# Nanobody substitutions against a prevent-host-death family protein

The target is a prevent-host-death family protein from Actinomycetes, possibly a single domain of it. The site is a largely helical surface, with hydrophobic side chains among threonines and charged residues.

Target sequence: MITEEHVRDLLRPRDDEPVLVVVSGRARVIPASDLDTGDFRGALEVASAKDLERRIGTGSPSDQDITTLAGVLNTTVAELGA

Starting nanobody: EVQLVESGGGLVQPGGSLRLSCAASGFTLEWDDLIHWVRRAPGKGEELVARILLLLERTYYADSVKGRFTISADISKNTAYLQMNSLRVEDTAVYYCARDSAASGTPDIYTDDTHWGQGTLVTVSS

This is the structural model for those sequences.
């Protein structure tokens, strides 16, 4: 579901405050301004880059951190779909 | 050496409150940890009461406790908590905390790597 590529996209330097969502069974990284609009109406919000950076710091995550985050975020999706 | 130590159990009247603590010893709670509270009442199986994923503090509650119990964690104190309000006689049980890694991508607490506490007894009786 959530891949390391999604996590890298979520955490790279960006100005659009990206958010990881699940919509139609697929994970997407979108700008926060796109939440609840168009194709993303009703999307399940998994995590925002802002909240992750607050929790784990704003430095560059290691490759192991990226792998671990993908696993943790997949666990998050499972919990939200319970 | 690696342990979870529960505390805060005891005897309380119906309608009362208790706060359980789950202190990690020999390791540090981290953002990739999943903490569970599980209870076992006499003559009943285990019931998952609540869990918290520390990354974003996402929580899940059993329907039987929703609105009455609150799970939380404080990584700086290496401790997770269960605040239990509006207690009922049916909440009487031994309460266990458990820690697992959330990095697997599945929320399963029955693995060889799961750390369990020894439990704390909560008795709700008038």
């Amino acid at each position: 579901m959530i891949t390391e590529e999604h996590v890298r996209d979520l955490l790279r330097p960006r100005d659009d405050e990206p958010v990881l969502v699940v919509v139609s069974g697929r994970a997407r990284v979108i700008p926060a301004s796109d939440l609840d609009t168009g194709d993303f109406r009703g999307a399940l919000e998994v995590a925002s880059a802002k909240d992750l950076e607050r929790r784990i710091g704003t430095g560059s995550p290691s490759d192991q951190d990226i792998t671990t985050l993908a696993g943790v975020l997949n666990t998050t999706v499972a919990e939200l779909g319970a | 050496e690696v342990q979870l130590v529960e505390s805060g159990g005891g005897l309380v009247q119906p309608g009362g409150s208790l706060r359980l603590s789950c202190a990690a010893s020999g390791f540090t709670l981290e953002w990739d940890d999943l903490i569970h509270w599980v209870r076992r009442a006499p003559g009943k199986g285990e019931e998952l009461v609540a869990r918290i994923l520390l990354l974003l503090e996402r929580t899940y509650y059993a329907d039987s406790v929703k609105g009455r119990f609150t799970i939380s964690a404080d990584i700086s104190k290496n401790t997770a908590y269960l605040q239990m309000n509006s207690l009922r006689v049916e909440d009487t049980a031994v309460y266990y905390c458990a820690r697992d890694s959330a990095a697997s991508g599945t929320p399963d607490i029955y693995t060889d790597d799961t750390h369990w506490g020894q439990g704390t007894l909560v008795t709700v009786s008038s």

All structures and binding effects here are computational estimates that only experiments could confirm. Numbering is sequential along each chain, without an antibody scheme.

In the starting model, the binder's CDR1 loop rests near target T68, CDR2 reaches across target L52 and V72, and CDR3 runs past target T75. Each trial is compared with the parent sequence, the best design at that point.

1. What do W31F, L55F and R58K do together? Predicted affinity falls. Binder F31 trades target I56 for R55, F55 leaves target L69 while reaching L73, and K58 lacks the arginine's hydrogen bond to the target V46 backbone. The salt bridge from binder E57 to target R55 also goes, as does the bond from binder G105 to target G71. No single substitution can be blamed.

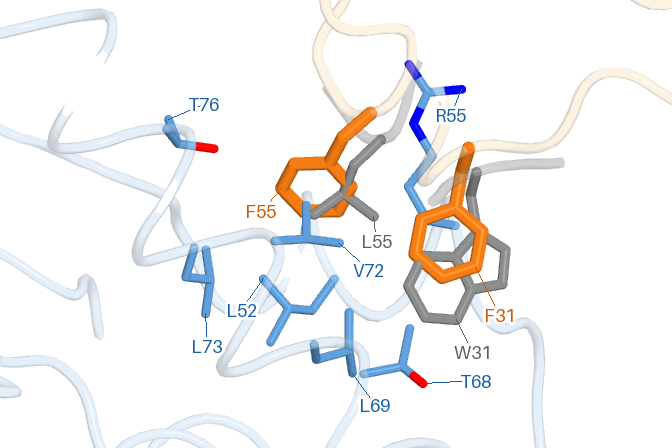
L55F and W31F near target L52, R55, T68, L69 and V72, with old side chains gray, new ones orange and target residues blue. Throughout, dashed lines are the polar contacts of just the one model drawn; the discussion ignores those that don't recur across predictions.

2. How does G105M in CDR3 fare? It is computed to be unfavorable. The glycine backbone hydrogen-bonds to target G71 and T75, whereas methionine only grazes T75, and neighboring binder T106 loses its own bond to that threonine. A side chain here probably keeps the loop from lying close to the helix.

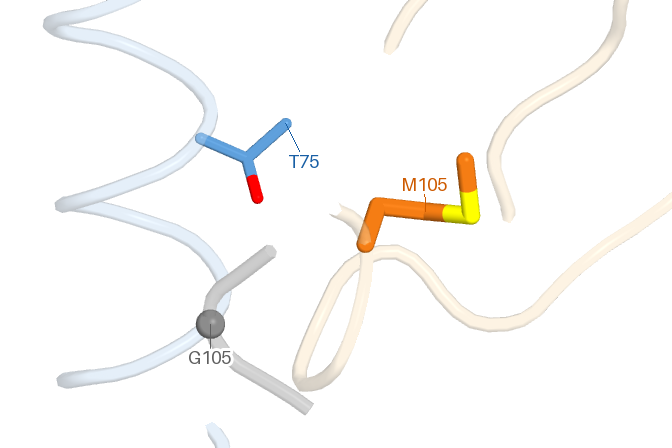
G105M beside target T75, with the old binder laid onto the new pose.

3. What follows from pairing L54I with T106P? The pair is predicted to be harmful. Binder position 54 loses its backbone hydrogen bond to target R55, and position 106 loses its bond to target T75. Proline has no amide hydrogen and restricts loop shape, which could explain the second loss, although neither substitution is tested alone.

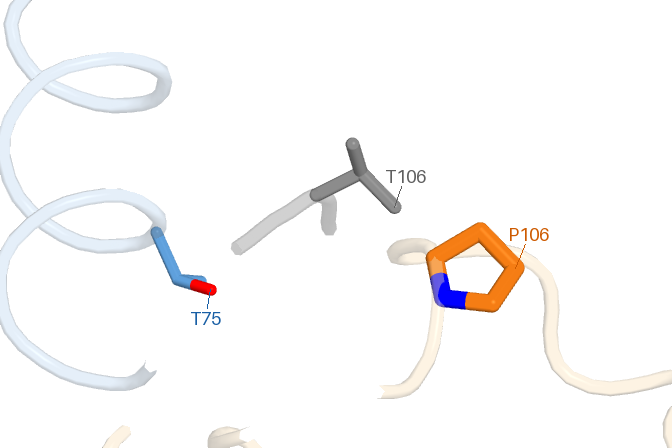
T106P beside target T75.

4. How does the binder respond to D32N and L55K? Predicted affinity falls sharply. In the parent sequence, D32 lies against target T68 and L55 sits among target L52, L69 and V72. The variant cannot be placed reliably. Putting a charge in that hydrophobic patch is a plausible cause, but D32N may contribute.

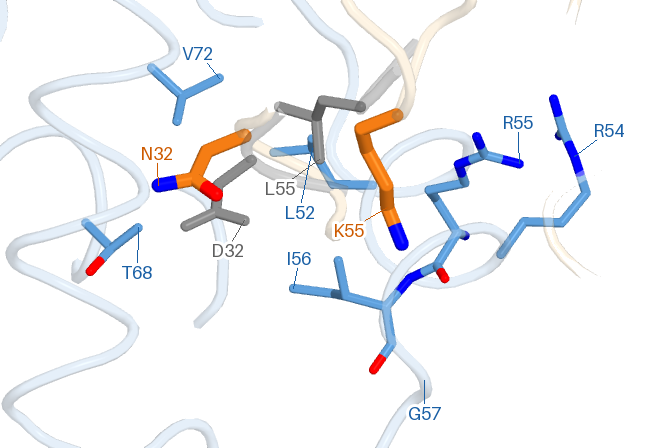
L55K and D32N laid onto the earlier pose, near target L52, R55, T68 and V72.

5. Does T106S change anything? It is predicted to be harmless, with no clear gain, so the parent sequence stays. Serine keeps the backbone hydrogen bond to target T75, suggesting that the methyl group of binder T106 contributes little.

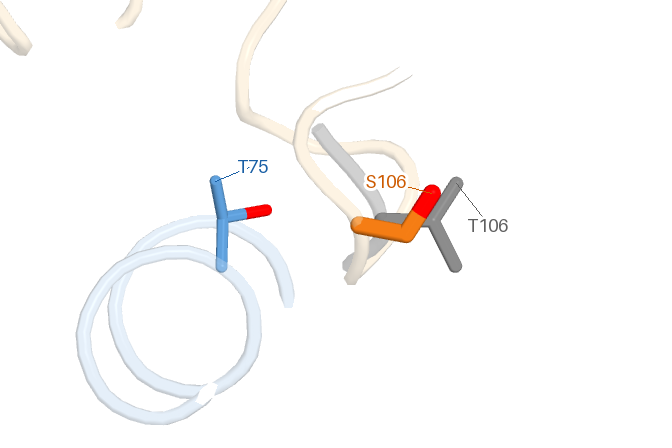
T106S beside target T75.

6. What is the effect of W31Y, D32P and L56I? The set is computed to be strongly unfavorable. Originally, binder W31 touches target I56, T68 and L69, binder D32 touches T68, and binder L56 touches A47, D51 and L52. No dependable binding arrangement emerges afterward. A smaller ring beside a proline might disrupt CDR1, but there are no new contacts to check this against.

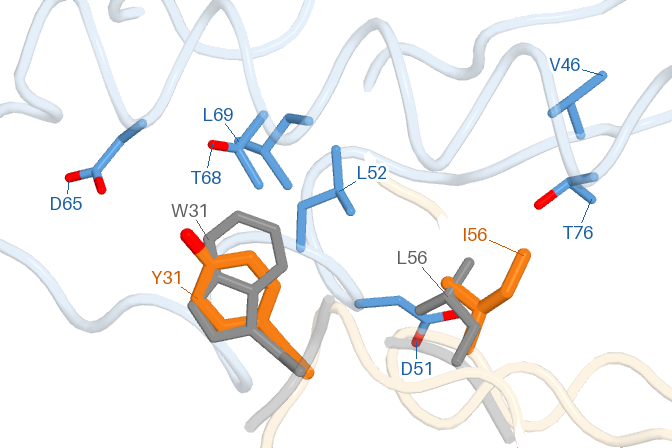
W31Y and L56I with target D51, L52, T68 and L69.

7. What happens with G105N? Predicted affinity falls. Asparagine makes no lasting contact in place of glycine's bonds to target G71 and T75, and binder A102 and T106 each lose a contact with T75. Since polar asparagine and nonpolar methionine do similar damage, glycine's small size or backbone freedom seems to be what matters.

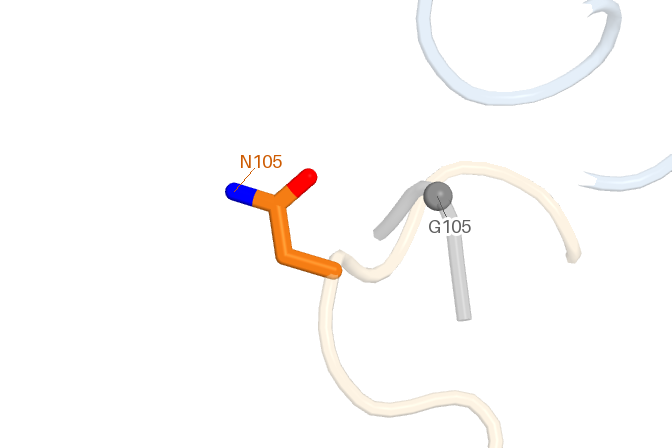
G105N with the old binder laid onto the new pose and no target residue near enough to draw.

8. Where do D32N, L54F and R58K lead? Together they are predicted to be harmful. Binder N32 still rests on target T68, but F54 loses the backbone hydrogen bond to target R55. Binder K58 touches target T76 and L80 without the bond to V46. The missing hydrogen bonds may outweigh the added packing.

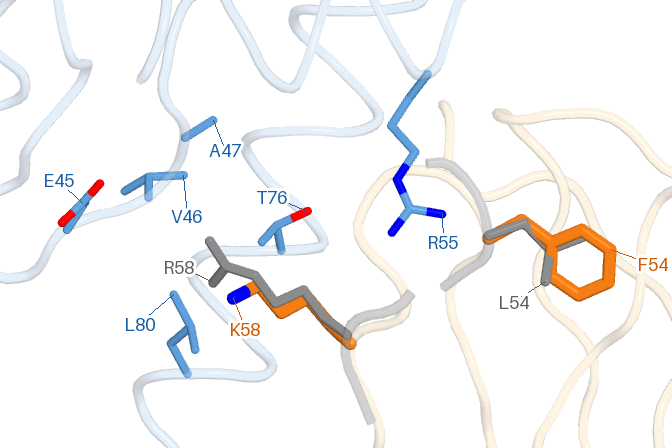
R58K and L54F with target V46, R55, T76 and L80.

9. What comes of R51G, L55D and E57K in CDR2? Predicted affinity falls steeply. The substitutions remove the binder arginine paired with target E79, put an acid where leucine meets the hydrophobic patch, and reverse the charge facing target R55. Any of these could hurt, and the variant has no trustworthy pose to distinguish them.

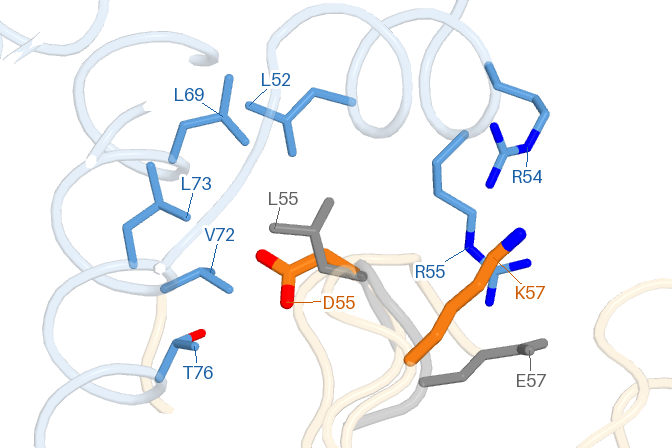
L55D and E57K laid onto the earlier pose, near target L52, R55, L69 and V72.

10. How does P107T in CDR3 compare? Predicted affinity is about level, and the substitution is not kept. Proline touches target T75, A78 and E79, while threonine retains only E79. Binder Y60 gains a contact with that glutamate, which may offset the lost packing.

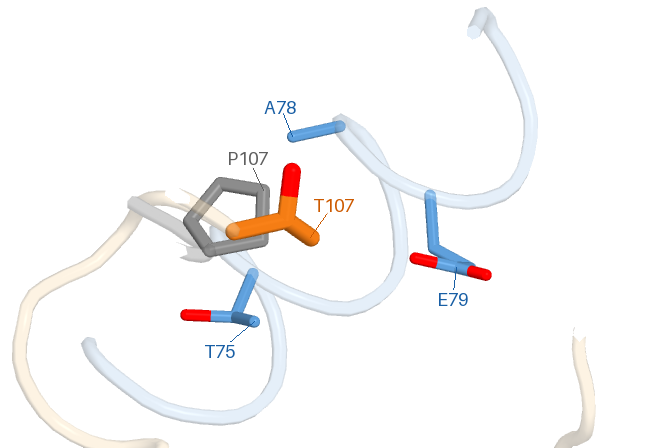
P107T with target T75, A78 and E79.

11. What results from L56Y with G105Y? The combination is computed to be unfavorable. Binder Y56 trades target L52 for R55 and adds a hydrogen bond to the target S48 backbone. Binder Y105 leans on target T75 but loses glycine's backbone bonds. Trials 2 and 7 make position 105 the likelier cause, leaving the effect of Y56 unknown.

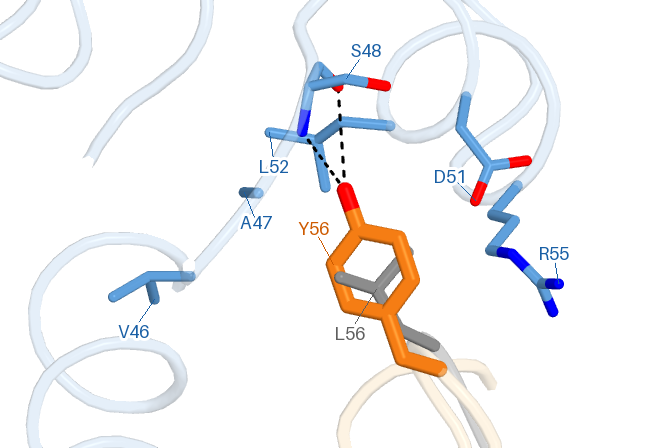
L56Y with target A47, S48, D51, L52 and R55.

12. How do L56N, R58V and T106S fare together? Predicted affinity rises, and this becomes the parent sequence. Binder N56 leaves target A47, D51 and L52 to hydrogen-bond with T76. Binder V58 gives up target V46 and T76 to lie against E79 and L80, while S106 keeps the bond to target T75. Because T106S alone changes little, the gain probably comes from the polar partner for T76, the compact nonpolar group beside L80, or both.

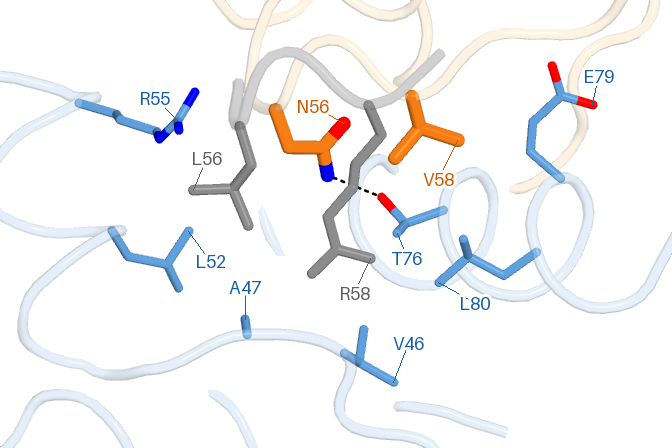
R58V and L56N with target V46, A47, L52, T76, E79 and L80.

13. What do N56L and V58K do to this parent sequence? They are predicted to be harmful. The restored leucine touches target A47 but cannot make asparagine's bond to T76, and lysine meets target T76 instead of E79 and L80. Packing gained elsewhere in CDR2 apparently does not compensate. This supports the binder's N56 and V58 pairing without separating its members.

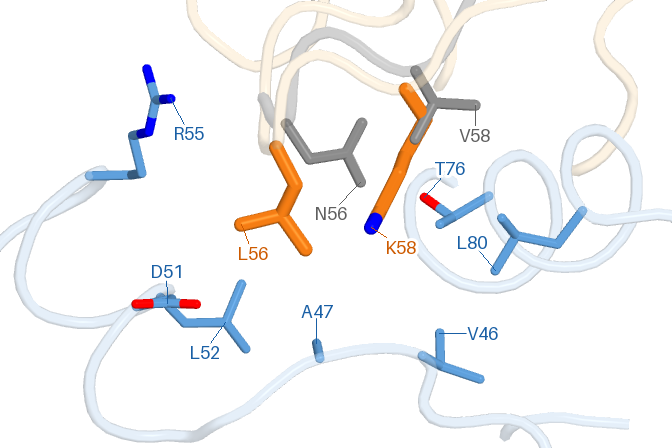
N56L and V58K with target A47, T76 and L80.

14. What is the outcome of L34T with N56H? The pair is computed to be highly unfavorable. In the parent sequence, CDR1 residue L34 touches target T75 and N56 bonds to target T76, but the variant's placement is uncertain. The larger histidine may fit poorly, or threonine may unsettle CDR1.

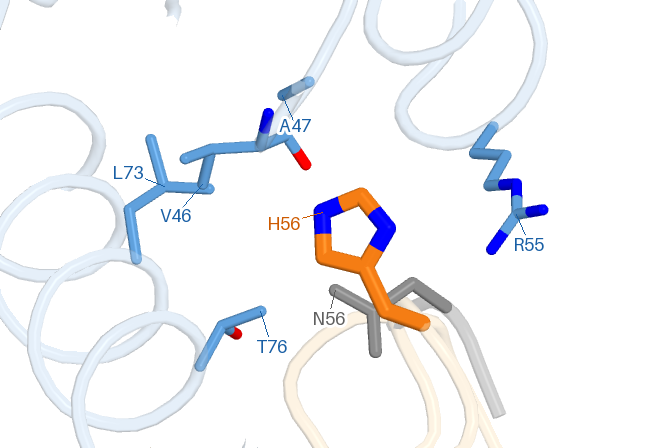
N56H with target V46, A47, R55, L73 and T76.

15. What does L34M do alone? It is predicted to be helpful and joins the parent sequence. Unlike leucine, which touches target T75, methionine has no persistent target contact. Binder L53 shifts from target V72 to T75, L55 regains target L69, and Y60 reaches target E79, while A102 loses its packing against target T75. The benefit may be indirect, arising from how the loops settle.

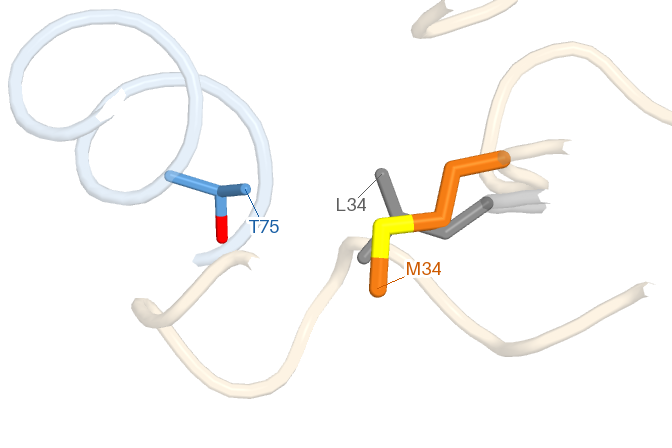
L34M beside target T75.

16. How do E30G and L53I affect the design? They are computed to be favorable, and both are kept. Binder position 30 makes no consistent target contact before or after, and I53 touches target T75 and T76 just as leucine does. Binder V58 adds packing against target T76. These small differences do not clearly explain the gain or show which substitution supplies it.

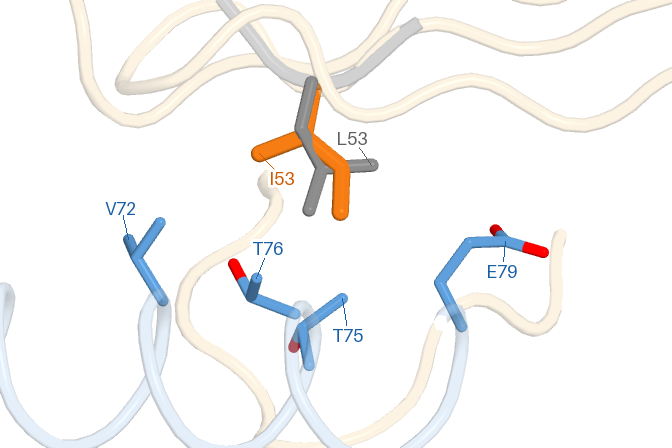
L53I with target V72, T75, T76 and E79.

The best design overall comes from trial 16 and carries E30G, L34M, L53I, L56N, R58V and T106S. Its predicted affinity is far above that of the starting nanobody, and its interface is modelled with confidence.

Final nanobody: EVQLVESGGGLVQPGGSLRLSCAASGFTLGWDDMIHWVRRAPGKGEELVARIILLNEVTYYADSVKGRFTISADISKNTAYLQMNSLRVEDTAVYYCARDSAASGSPDIYTDDTHWGQGTLVTVSS

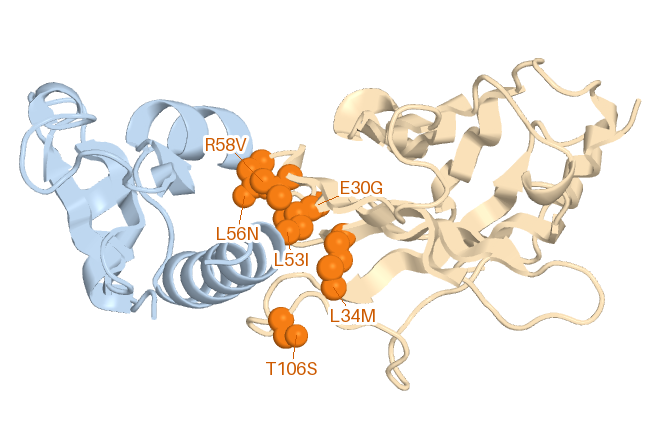
The whole final complex, with the target pale blue, the binder pale orange and side chains that differ from the start as orange spheres.

Against this target, the predictions favor nonpolar cover for the hydrophobic helical surface. Binder L55 meets target L52, L69, V72 and L73, and binder W31 meets target I56, T68 and L69. Complementary charges flank this patch, with binder R51 paired to target E79 and binder E57 to target R55. Every variant altering these binder residues fares worse, especially those with a charge at position 55, though all carry other substitutions too.

Near target T76 and L80, the predictions favor a small hydrogen-bonding side chain at binder position 56 together with a compact hydrophobic one at 58. They also favor binder M34, and G30 combined with I53. Lysine at 58 appears only in unfavorable combinations.

CDR3 holds target G71 and T75 largely through its backbone. Serine at binder position 106 or threonine at 107 is tolerated, but the predictions favor keeping glycine at 105 and avoiding substitutions that cost this loop its backbone hydrogen bonds.